# Designing a nanobody against an HxlR-type protein

The target is an HTH hxlR-type domain-containing protein from Alphaproteobacteria; the sequence may cover just one of its domains.

Target sequence: MTYQPKRAPLEPCPVEEVLSIIGGKWKARILLLTSLGHETFSALGKMLPDAPDQVLATQLKALVDDGMLTKSAPTSVNGAGARYALTTDGQSMMTLLDSISDWGMARLEAKGHGWIPPGEKAA

Starting nanobody: QVQLVESGGALVQPGGSLRLSCAASGFISSDASSRWYRQAPGKEREWVAGMREQLGLYSYEDSVKGRFTISRDDARNTVYLQMNSLKPEDTAVYYCNVGSDDNYWGQGTQVTVSS

The predicted pose of the binder on its target:
Amino acid sequence: MTYQPKRAPLEPCPVEEVLSIIGGKWKARILLLTSLGHETFSALGKMLPDAPDQVLATQLKALVDDGMLTKSAPTSVNGAGARYALTTDGQSMMTLLDSISDWGMARLEAKGHGWIPPGEKAA
Amino acid sequence: QVQLVESGGALVQPGGSLRLSCAASGFISSDASSRWYRQAPGKEREWVAGMREQLGLYSYEDSVKGRFTISRDDARNTVYLQMNSLKPEDTAVYYCNVGSDDNYWGQGTQVTVSS
């Protein structure tokens, strides 16, 4: 039995557009952390220790290119990098991601997976 | 456009407590994130705390964790920062920021921790 090559590209649908922006392991996490106030490369890297620096840089560039984040010029010479902030589209995406997270949490719990979000749960 | 007014800053002795308020004069979405920053003289503004209420998630800078608590009162359109066990290094002007495509900054509120 021979594996076949991947299918020809389909016409994009609205959900596929969303997945192309936030798909993968890191982009949703980056957006959440930015919304909480982690606005620099070094702050995001501290909160995502399993993401290699090159991967984090690539993911941030993609989110900026897709219009989810803006990147500001550095404001200090003493190691402060560029600052990232959610755009209006980024805020709208976070509203969708909040709902997706609520739905996904029930499934993770049913599978016996603990999820430790990058922020802290309310007491 | 949202206007933000921080208040509640004061001179306090080490170990004391303060609660800062951030009153918003415009619409703030209930699922928008809320954040606090501070800026000491001669230093860059630094992040202190953030929250996303819909997810029940909070995050704190390491040096304030366990001492500061961010919260939000939607009925009053106000974000709070409860600061306990204050130290001299907490001396700064404190600013709030709430979610949007803009970085809204008020004039801030001065907290001074000194004997």
């Amino acid at each position: 039995m021979t594996y076949q090559p991947k299918r020809a590209p389909l016409e994009p649908c609205p959900v596929e557009e969303v997945l192309s922006i936030i798909g993968g392991k890191w982009k949703a996490r980056i957006l959440l952390l930015t919304s909480l106030g982690h606005e620099t490369f070094s702050a995001l890297g501290k909160m995502l220790p399993d993401a290699p620096d090159q991967v984090l840089a690539t993911q941030l560039k993609a989110l900026v290119d897709d219009g989810m984040l803006t990147k500001s010029a550095p404001t200090s010479v003493n190691g402060a990098g560029a600052r990232y902030a959610l755009t209006t589209d980024g805020q709208s995406m976070m509203t969708l991601l909040d709902s997706i997270s609520d739905w996904g949490m029930a499934r993770l719990e049913a599978k016996g997976h603990g999820w430790i979000p990058p922020g802290e749960k309310a007491a | 456009q949202v206007q933000l007014v921080e208040s509640g800053g004061a001179l306090v002795q080490p170990g004391g407590s303060l609660r800062l308020s951030c009153a918003a004069s415009g619409f703030i979405s209930s699922d928008a994130s809320s954040r606090w920053y501070r800026q000491a003289p001669g230093k860059e503004r630094e992040w202190v705390a953030g929250m996303r209420e819909q997810l029940g998630l909070y995050s704190y800078e390491d040096s304030v964790k366990g001492r500061f608590t961010i919260s939000r009162d939607d009925a009053r359109n106000t974000v709070y920062l409860q600061m306990n066990s204050l130290k001299p290094e907490d001396t700064a002007v404190y600013y709030c920021n709430v979610g949007s495509d803009d970085n809204y900054w008020g004039q801030g509120t001065q907290v001074t921790v000194s004997s």

The site combines helical target residues, including L32, S35, L36, Q91 and D98, with loops around G37–E39 and P117–A122. Every structure here is computed, and every statement about binding is inferred from those models, with nothing measured.

Numbering is sequential along each chain, with no antibody scheme. Residues belong to the binder unless marked as the target's. Each candidate is built from, and compared with, the best design so far, called the template.

## 1. What does G50M do?

Prediction: Binding is expected to be much worse.

G50, in CDR2, only grazes target L36, and with methionine no reliable complex emerges. Glycine has no side chain, so a likely explanation is that this spot lacks room for one so large. The template stays.

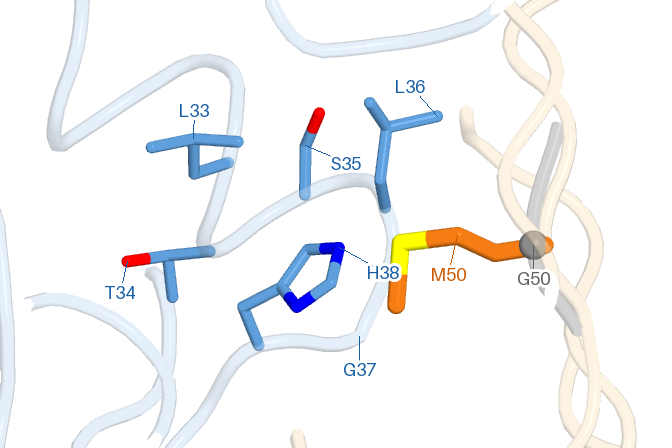
G50M laid onto the template's pose near target L33–H38, with the old side chain gray, the new one orange and target residues blue. Here and below, any dashes link polar atoms that lie close in one sampled model; the text goes by what most predictions agree on, which may be fewer bonds.

## 2. How do D31Y, Y58R, S100N and D101Y fare together?

Prediction: Predicted affinity is about the same.

In CDR1, Y31 rests against target T95 and D98, removing a like-charge pairing with D98 but losing the hydrogen bond to T95. R58 gives up a backbone hydrogen bond to target E120 and contact with A122. In CDR3, Y101 loses the bond to target T88, and position 100 stays marginal. Gains and losses may cancel, and the template is unchanged.

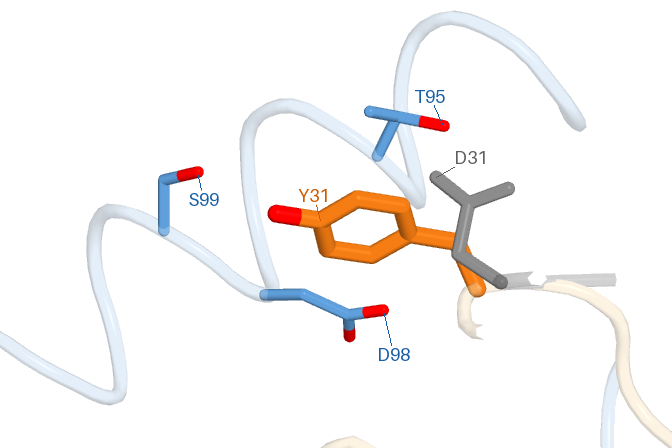
D31Y beside target T95, D98 and S99.

## 3. What follows from Q54S and Y58E?

Prediction: The pair is expected to enhance affinity.

In CDR2, Q54 merely leans on target D98, whereas S54 hydrogen-bonds to it. A short hydroxyl side chain suits a nearby carboxylate. E58 keeps contact with target A122 but loses the backbone bond to E120. The serine bond is a plausible source of the gain, though neither mutation is tested alone. Both enter the template.

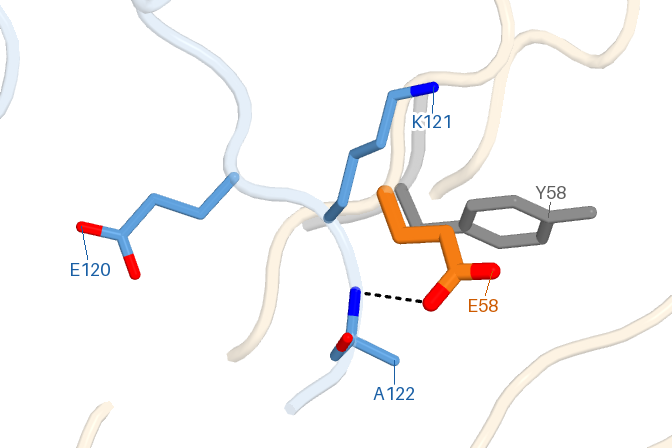
Y58E beside target E120, K121 and A122.

## 4. What happens with R35F and E58W?

Prediction: The calculation strongly disfavors this candidate.

In the template, CDR1's R35 lies against target L36 and G37, and E58 against target A122. The candidate has no dependable binding pose. A rigid, uncharged ring may be a poor substitute for arginine near the acidic target E39, but W58 could also contribute. Neither is kept.

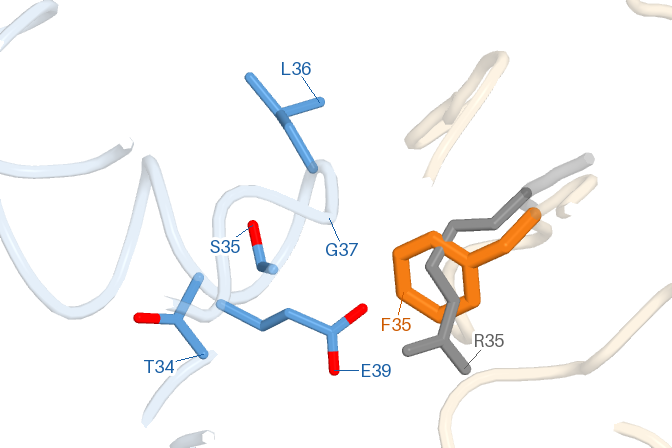
R35F beside target T34–G37 and E39.

## 5. What is the effect of S33Q and L57R?

Prediction: Predicted affinity is far lower.

Q33 still touches target S35 but loses serine's hydrogen bond to it. In CDR2, R57 leaves target L32 for W115, while staying on P117. The Y37 hydrogen bond to target E39 and the K65 salt bridge to target E120 also disappear. Crowding at 33 or a charge in the nonpolar patch at 57 could be responsible. The template stands.

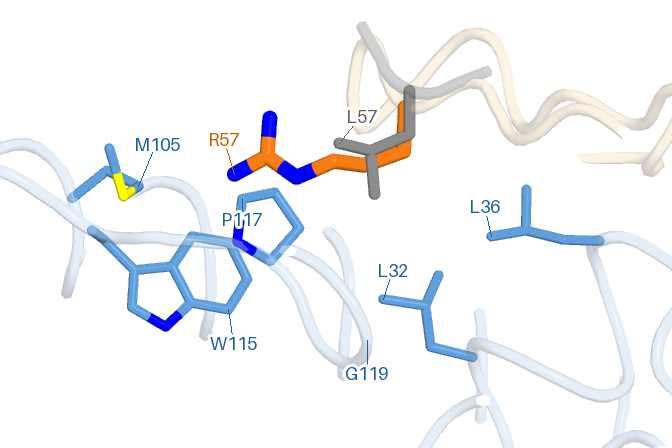
L57R among target L32, L36, W115 and P117.

## 6. What does G99L change?

Prediction: This candidate is predicted to bind better.

G99, in CDR3, hardly reaches target Q91, whereas leucine makes a hydrophobic contact with target L86. R35 also gains hydrogen bonds to the backbone of target T34 and S35. As the only mutation, G99L earns the credit, perhaps through both packing and a better seating of R35. It joins the template.

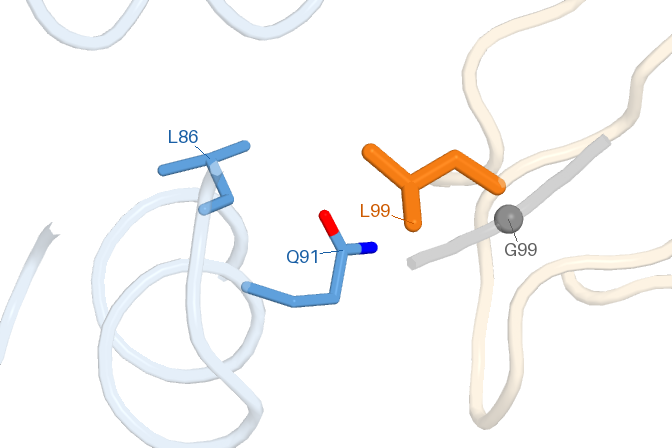
G99L near target L86 and Q91.

## 7. How do R52I and L55F fare?

Prediction: The calculation favors the pair.

In CDR2, R52 gives up its salt bridge to target D98 and contact with M94, and I52 settles against target L36. L55 touches only target D98, but F55 spreads across target L32, L97, D98 and S101. Broader nonpolar packing seems to outweigh the lost charge pair, though the two contributions cannot be separated. Both are carried forward.

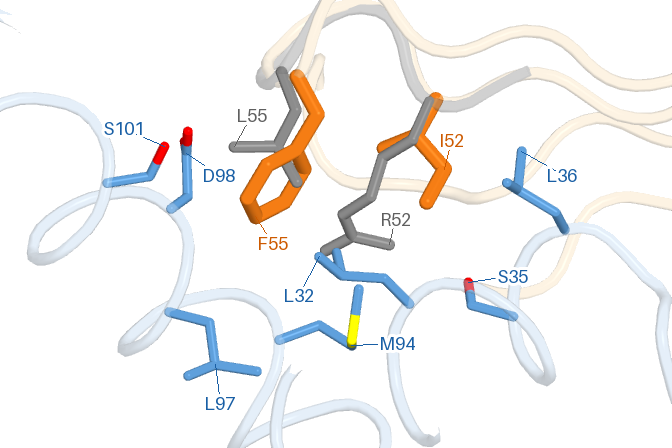
L55F and R52I among target L32, L36, L97, D98 and S101.

## 8. What comes of F55L and S100Y?

Prediction: The candidate is predicted to bind much worse.

Leucine retains only target D98 from the four residues that phenylalanine covers. Y100, like the serine it replaces, just brushes target Q91. D31 and S33 also lose packing against target T95 and S35, respectively. Losing the ring's coverage is the more visible explanation, but tyrosine is not cleared. The template remains.

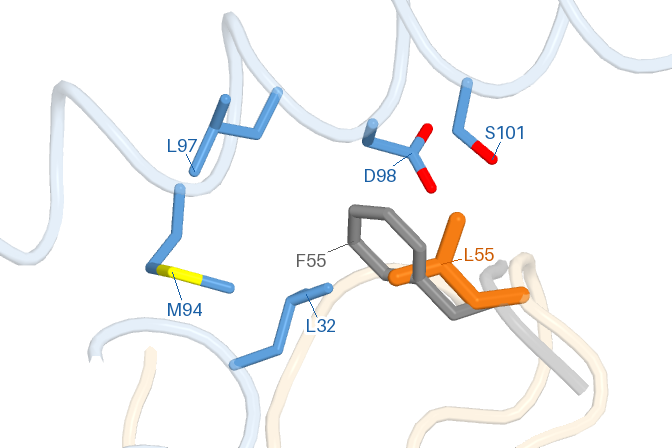
F55L beside target L32, L97, D98 and S101.

## 9. What about F55S and S100N?

Prediction: These mutations are expected to reduce affinity.

S55 abandons phenylalanine's patch and only skims target K121, while N100 remains at the edge of target Q91. E58 gains a backbone bond to target E120, evidently too little to compensate. This again suggests that the ring matters, although the contacts do not explain why the drop is smaller than in candidate 8. Both mutations are dropped.

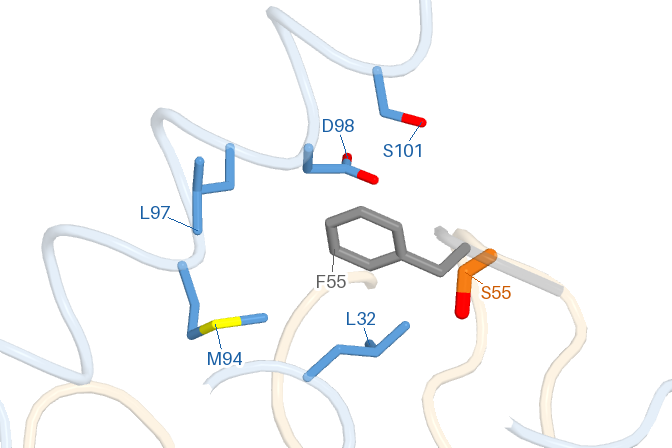
F55S with target L32, L97, D98 and S101.

## 10. How does the design respond to R35Y and S54I?

Prediction: The pair is predicted to be very harmful.

In the template, R35 forms a salt bridge with target E39 and a hydrogen bond to the backbone of target S35, while S54 bonds to target D98. Tyrosine cannot supply the charge, nor isoleucine the hydroxyl. No trustworthy pose is found, so either loss may be at fault. The template holds.

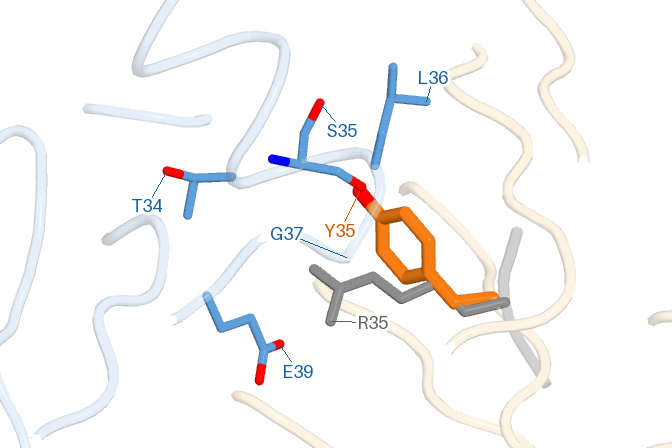
R35Y beside target T34–G37 and E39.

## 11. What do D31E, S33N, I52L and G56S do together?

Prediction: Predicted affinity falls sharply.

E31 loses the hydrogen bond to target T95 yet keeps its negative charge near target D98. N33 trades a bond to the backbone of target S35 for one to Q91. L52 adds contact with target S35, and S56 gains a backbone bond to target A122.

However, the bonds from Y37 to target E39 and from S54 to target D98 vanish. Larger side chains may shift the interface, but no single cause is isolated. None is retained.

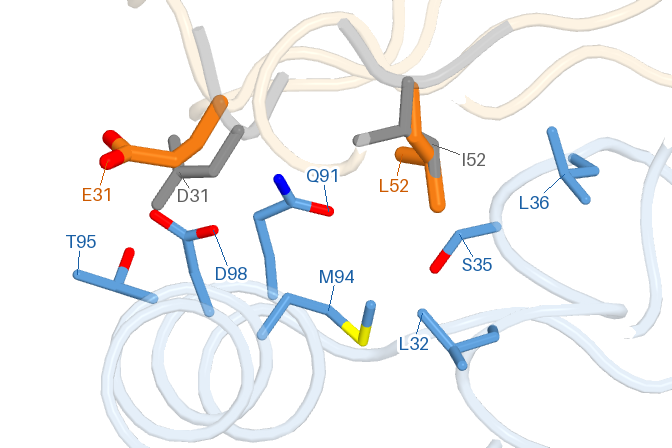
D31E and I52L near target S35, L36, Q91, T95 and D98.

## 12. What is the result of S33A, L57M, D101G and D102G?

Prediction: The set is predicted to be helpful.

A33 stays against target S35 without serine's hydrogen bond, suggesting that small size matters more here than polarity. Flexible, nonpolar M57 keeps leucine's contacts with target L32, L36 and P117 and adds P118.

D101 and D102 contribute little contact, whereas both glycines form backbone hydrogen bonds to target Q91, perhaps because CDR3 can now bend closer. E58 gains bonds to the backbone of target E120 and A122, while L99 leaves target L86. All four mutations enter the template and share the credit.

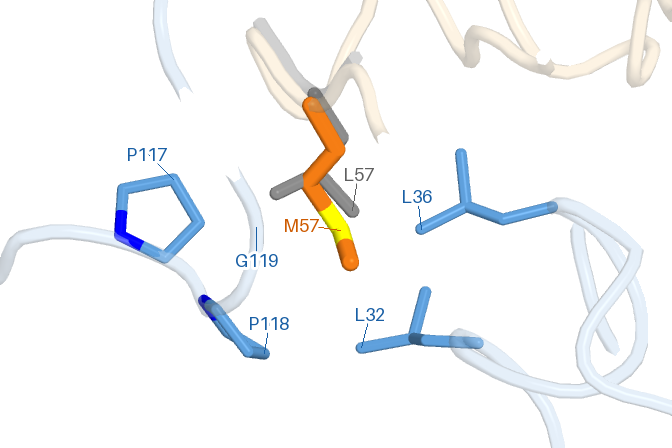
L57M among target L32, L36, P117 and P118.

## 13. What happens with R35Y and F55I?

Prediction: This candidate is strongly disfavored by the calculation.

The mutations remove arginine's salt bridge to target E39, its bonds to the backbone of target T34 and S35, and the ring covering target L32 and L97. No convincing complex results. Every aromatic replacement of R35 has ended this way, which implicates that position, although each comes with another mutation. The template is kept.

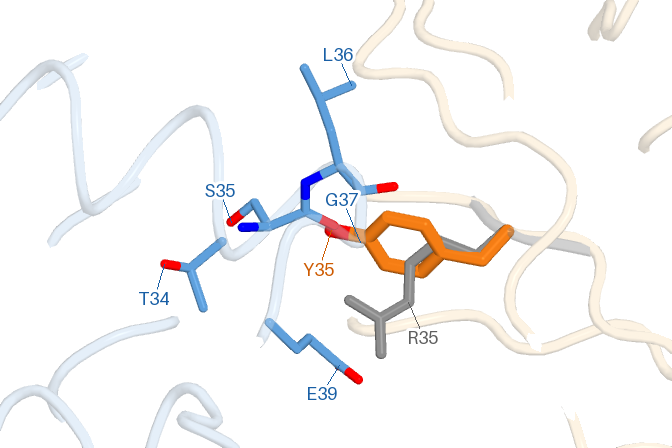
R35Y laid onto the template's pose near target T34–G37 and E39.

## 14. How do S30A and I52L fare?

Prediction: The pair is predicted to be harmless, with no clear benefit.

Position 30, in CDR1, loses a faint contact with target D98. L52 adds target L32 and M94 to isoleucine's contacts with S35 and L36, but M57 and E58 lose some hold on the target's P118–A122 loop. Leucine appears tolerated, making it an unlikely sole cause of the drop in candidate 11. The template does not change.

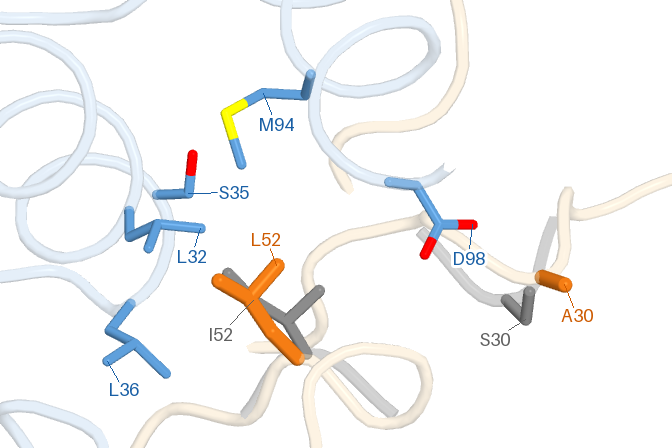
I52L and S30A near target L32, S35, L36, M94 and D98.

## 15. What does S30N do?

Prediction: Predicted affinity is essentially unchanged.

S30 scarcely meets target D98, and asparagine makes no lasting contact. Elsewhere, D31 gains contact with target M94, while E58 loses target A122 and S100 loses a backbone bond to target Q91. Position 30 appears peripheral, and the template keeps serine.

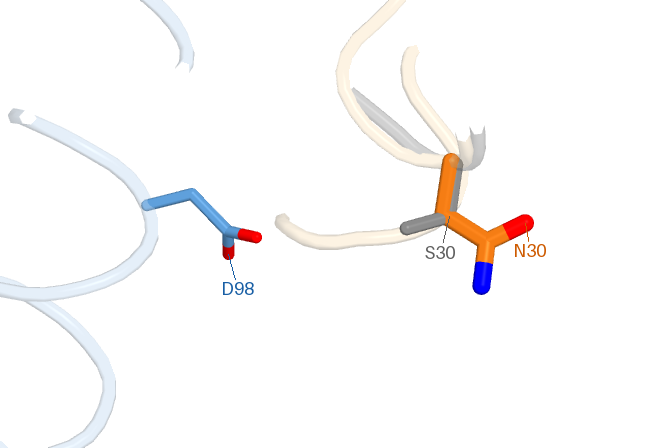
S30N near target D98.

## 16. What follows from G50I and I52L?

Prediction: Binding is expected to be far worse.

In the template, G50 lies just within reach of target L36, and I52 rests on target S35 and L36. The candidate yields no reliable pose. Since I52L is tolerated in candidate 14 and G50M alone is predicted to be very harmful, added bulk at 50 is the likely cause. Neither mutation is adopted.

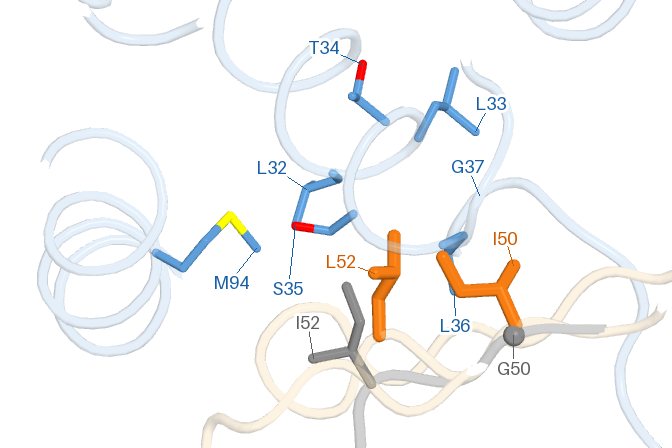
G50I and I52L laid onto the template's pose near target L32–G37 and M94.

## The resulting design

Candidate 12 is the best overall. It carries S33A, R52I, Q54S, L55F, L57M, Y58E, G99L, D101G and D102G, has a confidently modelled interface, and is predicted to bind far better than the starting nanobody.

Final sequence: QVQLVESGGALVQPGGSLRLSCAASGFISSDAASRWYRQAPGKEREWVAGMIESFGMESYEDSVKGRFTISRDDARNTVYLQMNSLKPEDTAVYYCNVLSGGNYWGQGTQVTVSS

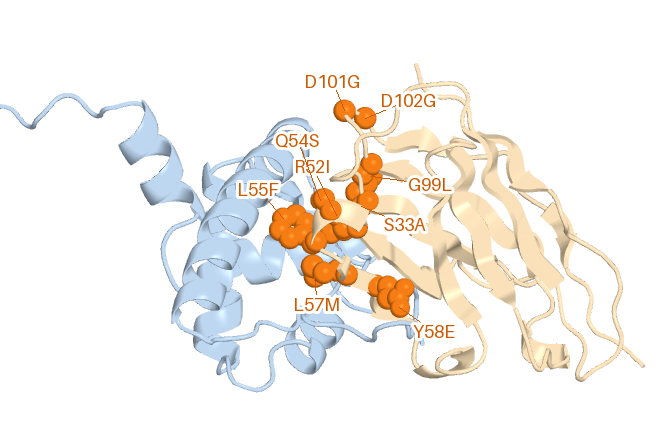
The whole final complex, with the target pale blue, the binder pale orange and side chains that differ from the start as orange spheres.

## What this target wants from a binder

The predictions favor a nonpolar CDR2 surface over target L32, L36, L97 and P117: isoleucine or leucine at 52, phenylalanine at 55 and methionine at 57. Framework W47 and S59 also lie against target L36 and H38.

Around that surface, they favor well-placed polar groups. R35 and Y37 engage target E39, D31 bonds to target T95, S54 to target D98, and E58 to the backbone of the target's E120–A122 loop. In CDR3, the calculation favors leucine at 99, with glycines at 101 and 102 whose backbones reach target Q91. Position 30 tolerates both substitutions tried.

The clearest thing to avoid is bulk at G50. The predictions also disfavor aromatic replacements for R35, larger residues at 33, arginine at 57 and loss of the ring at 55, although these lessons come from combined mutations and are less certain.